# Reading a minibinder's interface with adenosylcobinamide kinase

The starting design, a 93-residue minibinder, sat with its first helix across a largely hydrophobic surface of adenosylcobinamide kinase from Bacillales. All structures and outcomes here are computed predictions, and real binding may differ.

Target: MSILVTGGARSGKSSFAERLTLSLAGQAFYVATGQAFDEEMKARIALHRQQREESGGQWETLEEPLDLPALLERLSGGKAVLVDCLTLWLSNVLLAVEGQADRQERMEQEIARLEHSVASFQGTLVLVTNEVGDGIVPEYALGRLYRDLAGRMNALLARQCQQVFLVTAGIPVELKSREYLL

Starting binder: QVPFFHAENLRDEAGIRHFAERLFFVGRVLFQNMDDPDLDGAFEQVAHFVKALLKEVPPGRRERIARRLVELMKEIDPENGDILDRLLERLLN

Backbone model:
């Protein structure tokens, strides 16, 4: 069973996704997609990992900033998995291919790989993503591309997942039970 | 690991502009994905990182490059000028 959790910055989406995952499974992998700039960032990431693992021993943290589809294939059929987060993963992949002439096609292939790994995942999978909408300020080319790719990725995964939660102001609302069907 | 940011990108105007766009993109993505961010800590980490890269630039050019970098970031995001002015102060300090 795959579940998508979305929301804006400071919405409470990650906290909700953590509580949801443990309510379904009791123990889980926490897949962190963040990358460190330097040694101080590495120390901060390590502190967050330590705090999570000390909170009752229910989490095992895995760090995978780039090859998330392959990791999900390896974890399939085991413990529940929480991925935090897809939009950060997408930005990592985009930066890795940003200088290539075929970057659009490369990004579409990586999104398709992720969609496949989610669709074939056996067990409980909870995916945190972000509502990407920043049309108030002038956008630059990389930001426009990222926004378009994130919107497409989120839409594809929302179709695959059995539940989709929007978290706003700390309040989770399940969207697929409210979907208007044509 | 930050393979996208090199001091050689700071040699000319096109390189400085590209560096500014990538730095802004990374900062935007980090901010958007944080539920309870330590914004002061994240700001200091970015400032420390950029300052370290500027040390690889000839000393006579560092201030000009730092000012140009922040100016370009303000063109991308004019609503956050106060934060970007703080970044410039940290880069010149």
């Amino acid at each position: 069973m795959s579940i998508l959790v979305t929301g804006g910055a400071r919405s409470g989406k990650s906290s909700f996704a953590e509580r949801l995952t443990l309510s379904l499974a009791g123990q889980a992998f926490y897949v962190a997609t963040g990358q460190a700039f330097d040694e101080e960032m590495k120390a901060r990431i390590a502190l967050h990992r330590q705090q999570r693992e000390e909170s009752g021993g229910q989490w095992e943290t895995l760090e995978e900033p780039l090859d998330l589809p392959a990791l999900l294939e390896r974890l399939s059929g085991g413990k529940a998995v929480l991925v935090d987060c897809l939009t950060l993963w997408l930005s990592n992949v985009l930066l890795a291919v940003e200088g290539q002439a075929d970057r659009q096609e490369r990004m579409e292939q990586e999104i398709a790989r992720l969609e496949h790994s989610v669709a074939s995942f056996q067990g409980t999978l909870v995916l945190v993503t972000n509502e990407v909408g920043d049309g108030i300020v002038p956008e630059y080319a990389l930001g426009r591309l990222y926004r378009d790719l994130a919107g497409r990725m989120n839409a594809l995964l929302a179709r695959q997942c059995q539940q989709v939660f929007l978290v706003t102001a700390g309040i989770p609302v399940e969207l697929k039970s409210r979907e208007y069907l044509l | 690991q930050v393979p996208f940011f090199h001091a050689e990108n700071l040699r000319d105007e096109a390189g400085i502009r590209h560096f500014a766009e990538r730095l802004f993109f990374v900062g935007r993505v980090l901010f958007q994905n944080m539920d309870d961010p330590d914004l002061d800590g994240a700001f200091e980490q970015v400032a420390h990182f950029v300052k370290a890269l500027l040390k690889e630039v000839p000393p006579g050019r560092r201030e000009r490059i730092a000012r140009r970098l922040v100016e370009l970031m303000k063109e991308i995001d004019p609503e956050n000028g106060d934060i970007l002015d703080r970044l410039l102060e940290r880069l010149l300090n």

The binder's Phe25 nestled among target residues including Leu94, Leu95, Tyr140 and Tyr146. Other hydrophobic binder side chains gathered around target Phe37, while the loop after helix 1 made polar contacts near target Arg10 and Lys13.

## Leucine 30 to methionine, aspartate 35 to tryptophan

Changing leucine 30 to methionine and aspartate 35 to tryptophan weakened predicted binding. Binder Leu30 had touched target Phe37, and binder Asp35 had formed a salt bridge with target Lys13. The variant could not be placed reliably, leaving its contacts and each change's share unknown.

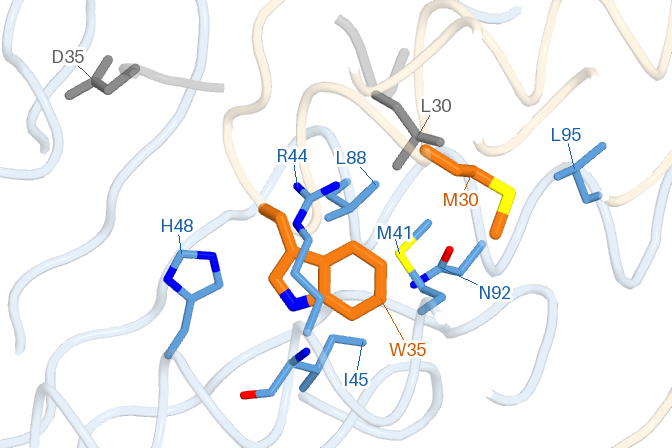
Leucine 30 to methionine and aspartate 35 to tryptophan, overlaid on the starting pose with target Met41 and Leu88 (old side chains gray, new orange, target blue). The close-ups each come from a single predicted structure, whose polar contacts are dashed; the text counts only contacts that most of the models share.

## Phenylalanine 31 to tyrosine

Phenylalanine 31 to tyrosine was predicted to be helpful and became the baseline. This helix 1 ring had grazed target Ala9 and Arg10, whereas tyrosine made no lasting contact, so direct contacts do not explain the gain.

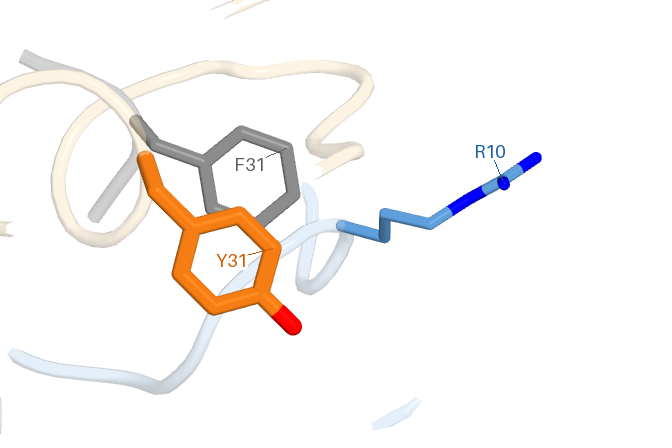
Phenylalanine 31 to tyrosine, with target Arg10.

## Phenylalanine 49 to alanine

Phenylalanine 49 to alanine was predicted to be harmless but was not retained. Both side chains reached target Phe37 from helix 2, suggesting that the ring was dispensable.

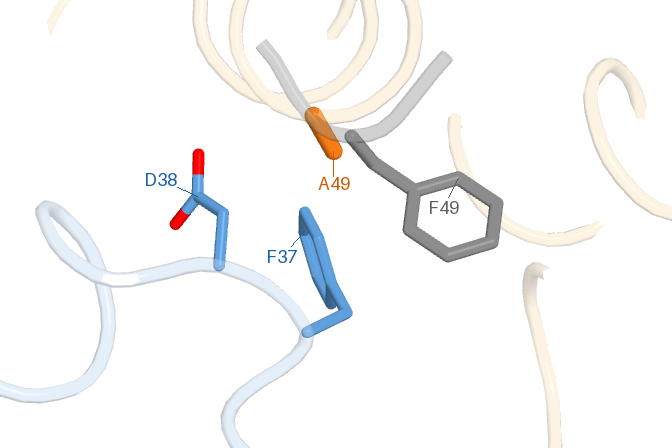
Phenylalanine 49 to alanine, with target Phe37 and Asp38.

## Aspartate 35 to glutamine

Aspartate 35 to glutamine outperformed the baseline in silico and was kept. The loop aspartate had already lost its salt bridge when binder Tyr31 arrived, and it only brushed target Arg10 and Ser14. Glutamine still brushed that arginine, so the benefit may lie in helix 1's new packing against target Leu95 and Pro138.

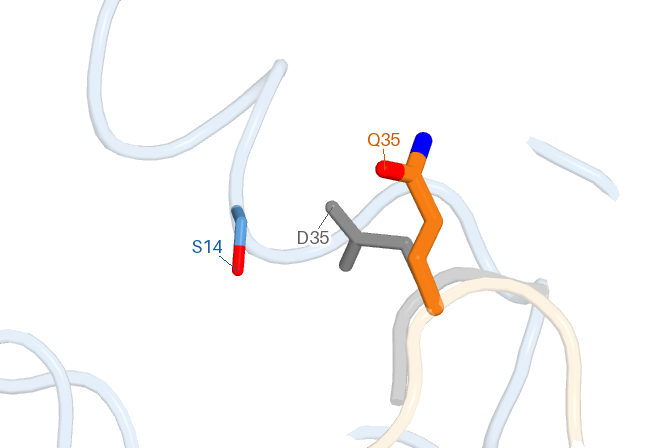
Aspartate 35 to glutamine, with target Ser14.

## Isoleucine 76 to methionine

With isoleucine 76 to methionine, predicted binding was weaker, and the baseline stood. Isoleucine had rested against target Tyr140 from helix 3. Methionine lost that contact, perhaps because a flexible chain holds its position less well than a branched one.

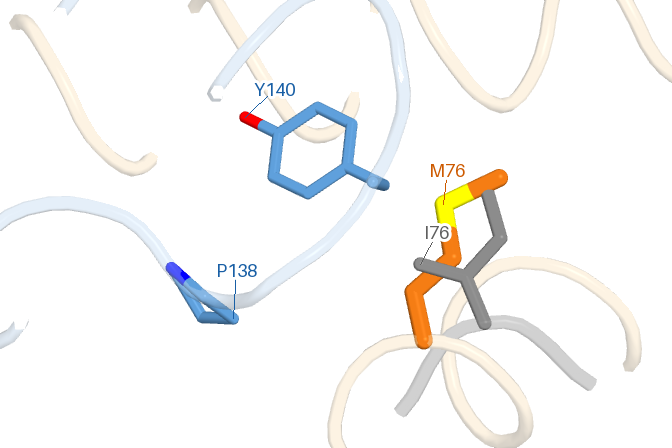
Isoleucine 76 to methionine, with target Pro138 and Tyr140.

## Phenylalanine 5 to valine, methionine 34 to arginine

Together, phenylalanine 5 to valine and methionine 34 to arginine were predicted to be very damaging and were dropped. Neither original loop residue had much contact with the target. Valine made none, while binder Arg34 lay against target Arg10 and the binder shifted. Charge repulsion is plausible, though neither change was tested alone.

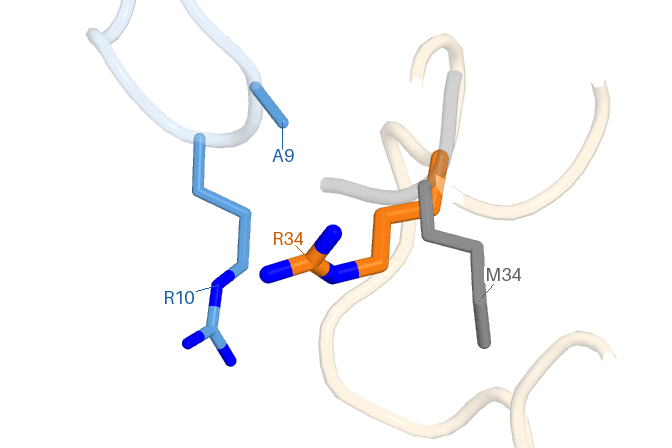
Methionine 34 to arginine, with target Ala9 and Arg10.

## Glutamate 21 to isoleucine, phenylalanine 25 to threonine

Glutamate 21 to isoleucine with phenylalanine 25 to threonine badly underperformed in silico and was discarded. No reliable pose emerged. Binder Glu21 had hydrogen-bonded to the backbone of target Ala141 and Leu142, which an isoleucine side chain cannot do. Small, polar threonine probably also covered little of the hydrophobic patch beneath binder Phe25. Either loss could have mattered.

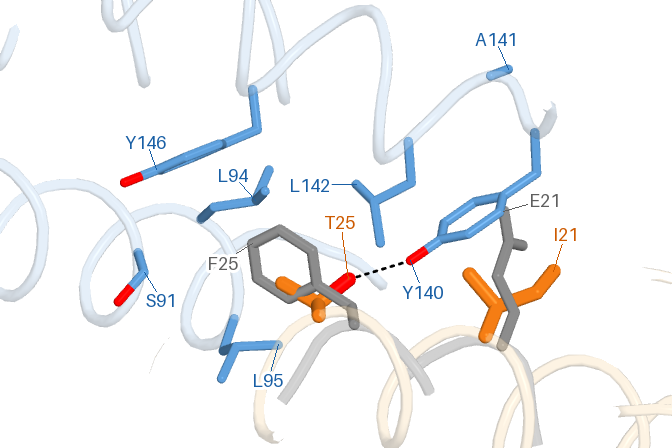
Glutamate 21 to isoleucine and phenylalanine 25 to threonine, with target Leu95, Tyr140, Leu142 and Tyr146.

## Aspartate 77 to phenylalanine

Aspartate 77 to phenylalanine was expected to give a much weaker binder and was set aside. This loop position traded contact with target Pro138 for target Tyr140. Binder Glu21 lost its hydrogen bonds to the target backbone and binder Phe24 left target Pro138, suggesting that the bulky ring disturbed its neighbours.

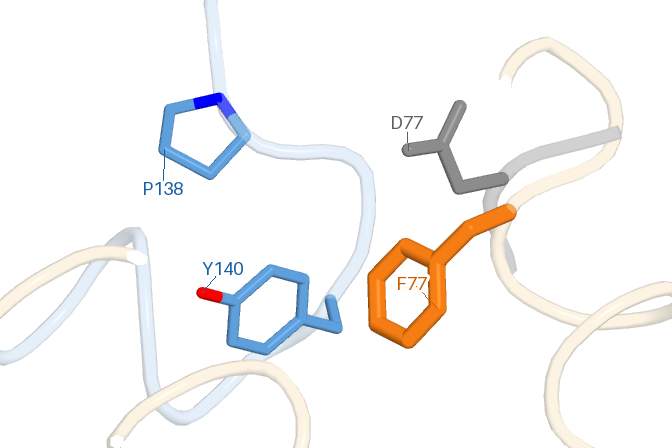
Aspartate 77 to phenylalanine, with target Pro138 and Tyr140.

## Phenylalanine 49 to alanine, with Gln35 present

Repeated on the baseline carrying Gln35, phenylalanine 49 to alanine was predicted to be advantageous and was adopted. Alanine only skimmed target Phe37, where the ring had packed. That does not explain the gain, but the differing outcomes suggest that a change's value can depend on its background.

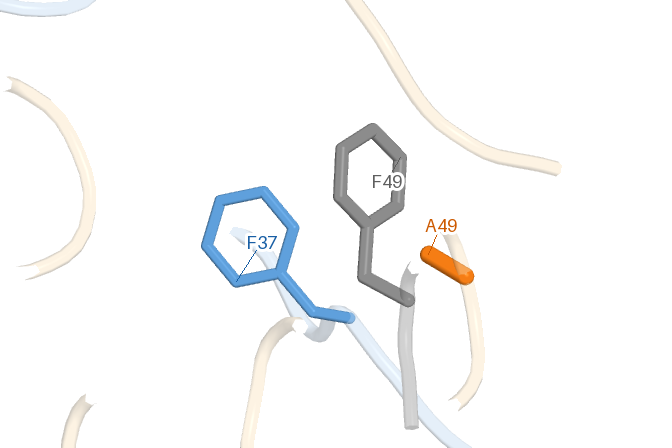
Phenylalanine 49 to alanine, with target Phe37.

## Valine 2 to serine, phenylalanine 24 to tyrosine

Predicted binding grew stronger with valine 2 to serine and phenylalanine 24 to tyrosine, and both were carried forward. Serine lightly touched target Phe37, where valine had no stable contact. Tyrosine preserved the ring's packing against target Pro138 and Tyr140. Both changes added a hydroxyl, but their contributions cannot be separated.

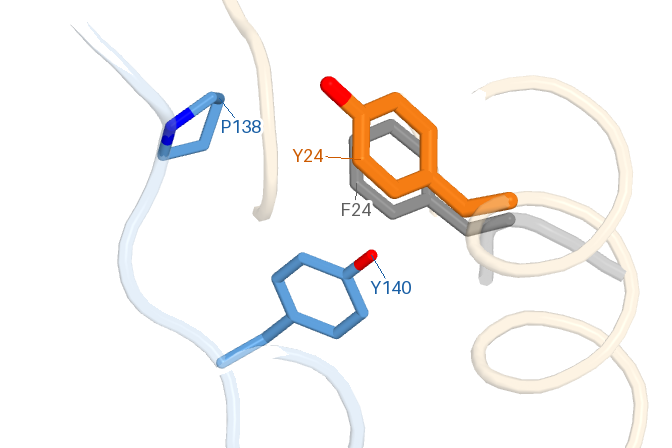
Phenylalanine 24 to tyrosine, with target Pro138 and Tyr140.

## Glutamine 45 to phenylalanine, glycine 60 to glutamate

The step combining glutamine 45 to phenylalanine and glycine 60 to glutamate underperformed in silico and was not kept. On helix 2, the new ring exchanged target Phe37 for Met41 while staying beside target Arg44, and binder Ala49 lost contact with target Phe37. Binder position 60 remained off the interface, although an effect on helix 3 cannot be excluded.

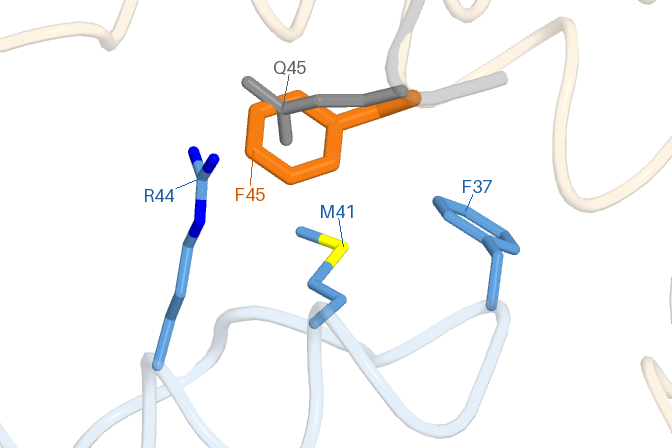
Glutamine 45 to phenylalanine, with target Phe37, Met41 and Arg44.

## Phenylalanine 19 to methionine, glutamine 35 to aspartate

Phenylalanine 19 to methionine with glutamine 35 to aspartate left predicted binding about the same, so the baseline held. Binder position 19 made no persistent contact either way. The restored aspartate replaced a glancing touch on target Arg10 with a hydrogen bond between backbones, which needs no particular side chain.

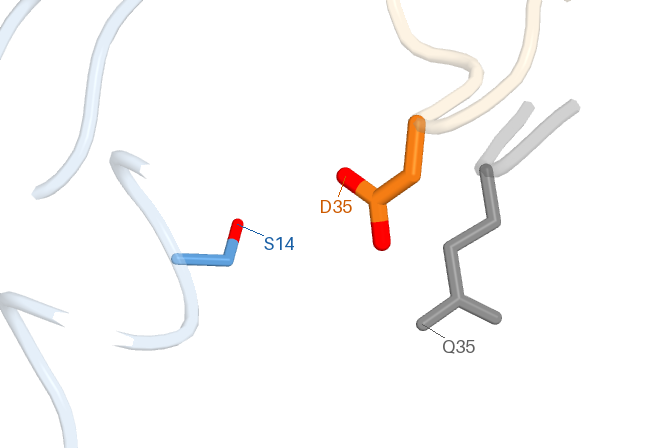
Glutamine 35 to aspartate, with target Ser14.

## Phenylalanine 19 to methionine, asparagine 33 to serine

Pairing phenylalanine 19 to methionine with asparagine 33 to serine was expected to make a stronger binder and set a new baseline. At the end of helix 1, serine kept asparagine's contact with target Leu88 but gave up its hydrogen bond to target Asn130. Binder Met19 again stayed off the interface. The preceding step points toward serine as the useful change, without isolating it.

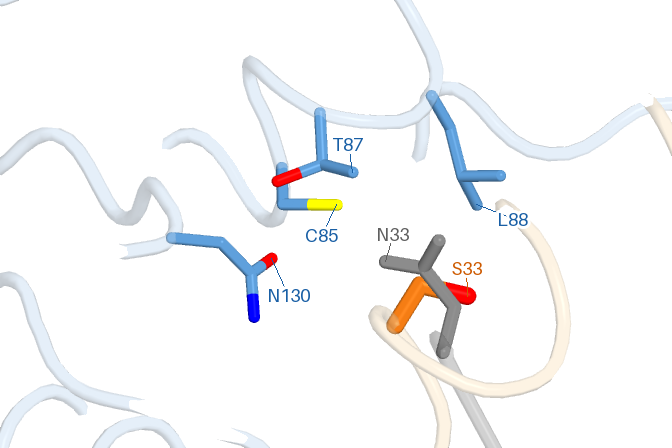
Asparagine 33 to serine, with target Cys85, Thr87, Leu88 and Asn130.

## Arginine 22 to valine

Arginine 22 to valine was predicted to be harmful, and arginine stayed. From helix 1 it had lain along target Leu95, hydrogen-bonded to that residue's backbone and formed a salt bridge with target Glu98. Valine only grazed target Leu95 and Leu142, presumably lacking the reach and charge this site favors.

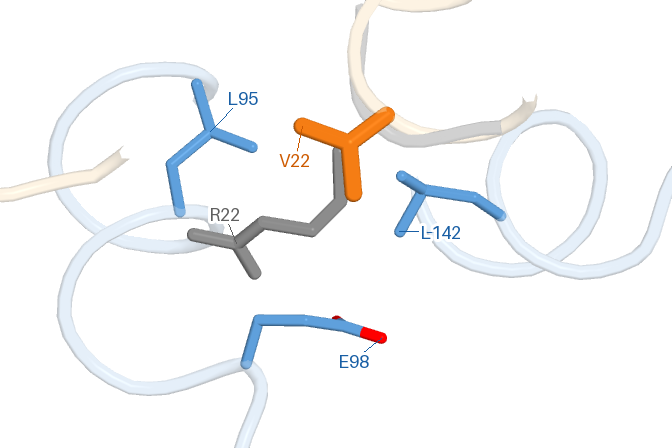
Arginine 22 to valine, with target Leu95, Glu98 and Leu142.

## Tyrosine 24 to isoleucine

After tyrosine 24 to isoleucine, predicted binding was far weaker, so tyrosine remained. Isoleucine kept contact with target Pro138 but lost target Tyr140, and binder Glu21 again lost its hydrogen bonds to the target backbone. Phenylalanine and tyrosine had both spanned the two target residues, suggesting that a broad aromatic face matters here.

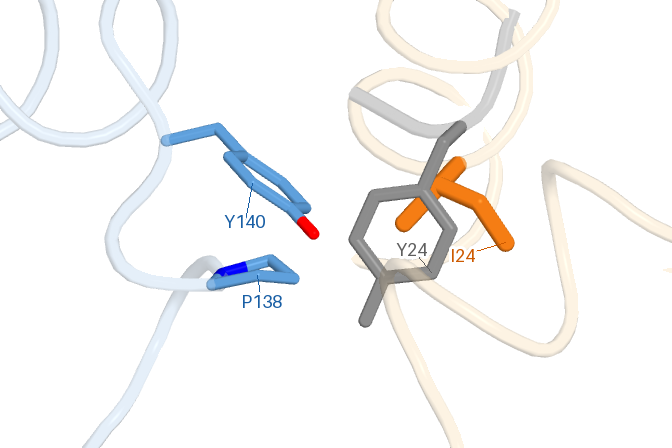
Tyrosine 24 to isoleucine, with target Pro138 and Tyr140.

## Aspartate 77 to glutamate

Aspartate 77 to glutamate underperformed in silico and was rejected. Contact with target Pro138 survived, but binder Tyr24 came away from target Tyr140 and binder Glu21 lost its bond to target Ala141. With charge unchanged, the likely problem was size, consistent with the phenylalanine result.

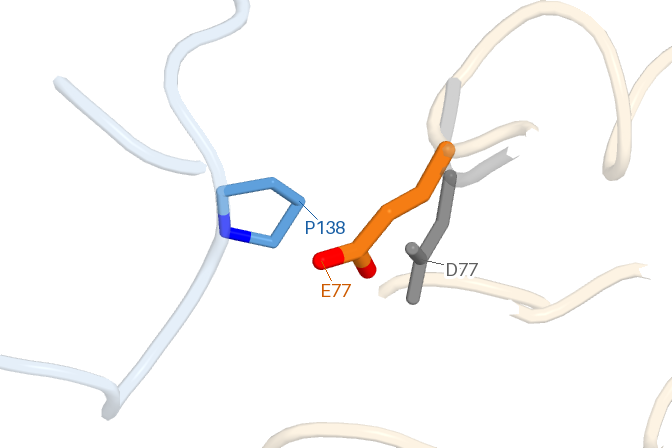
Aspartate 77 to glutamate, with target Pro138.

## Arginine 28 to glutamate

Arginine 28 to glutamate was predicted to be tolerated, without displacing the baseline. The helix 1 arginine had skimmed target Val137 and Tyr140. Glutamate hydrogen-bonded to that tyrosine and formed a salt bridge with target Arg147, but the cost of shedding water may have offset these bonds.

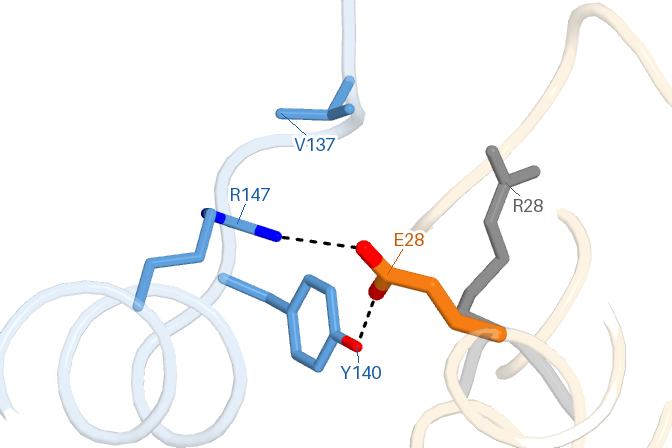
Arginine 28 to glutamate, with target Val137, Tyr140 and Arg147.

## What the predictions favor

The best design came from the step pairing Met19 with Ser33, and it also carried Ser2, Tyr24, Tyr31, Gln35 and Ala49. Its interface was modelled with confidence, and its predicted binding was far stronger than the starting design's.

Best binder: QSPFFHAENLRDEAGIRHMAERLYFVGRVLYQSMQDPDLDGAFEQVAHAVKALLKEVPPGRRERIARRLVELMKEIDPENGDILDRLLERLLN

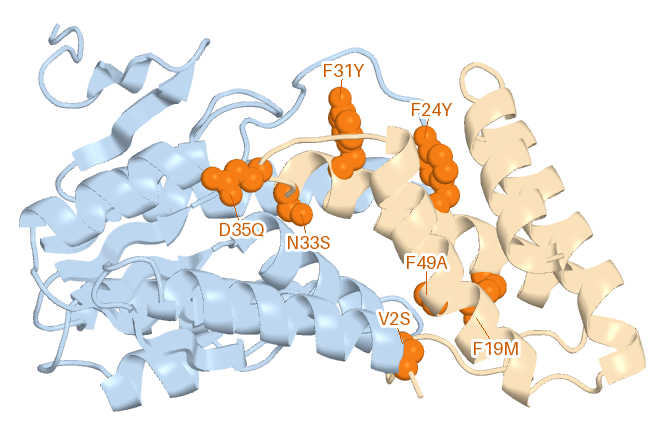
The whole complex, with the target pale blue, the binder pale orange and side chains that differ from the start as orange spheres.

The predictions favor an interface carried by helix 1, with binder Phe25 and Val29 covering the hydrophobic surface around target Tyr146, and an aromatic residue at binder position 24 spanning target Pro138 and Tyr140. At the edges, they favor binder Glu21 bonding to the target backbone and a long, positive side chain at binder position 22 reaching target Glu98. Branched Ile76 and short Asp77 support the binder beside its aromatic contact, while small residues suffice at its positions 33 and 49.

They disfavor enlarging binder residue 77, removing the ring at 24, shortening 22 or putting methionine at 76. Paired changes also caution against stripping binder Glu21 and Phe25 together and, less certainly, against a positive charge beside target Arg10.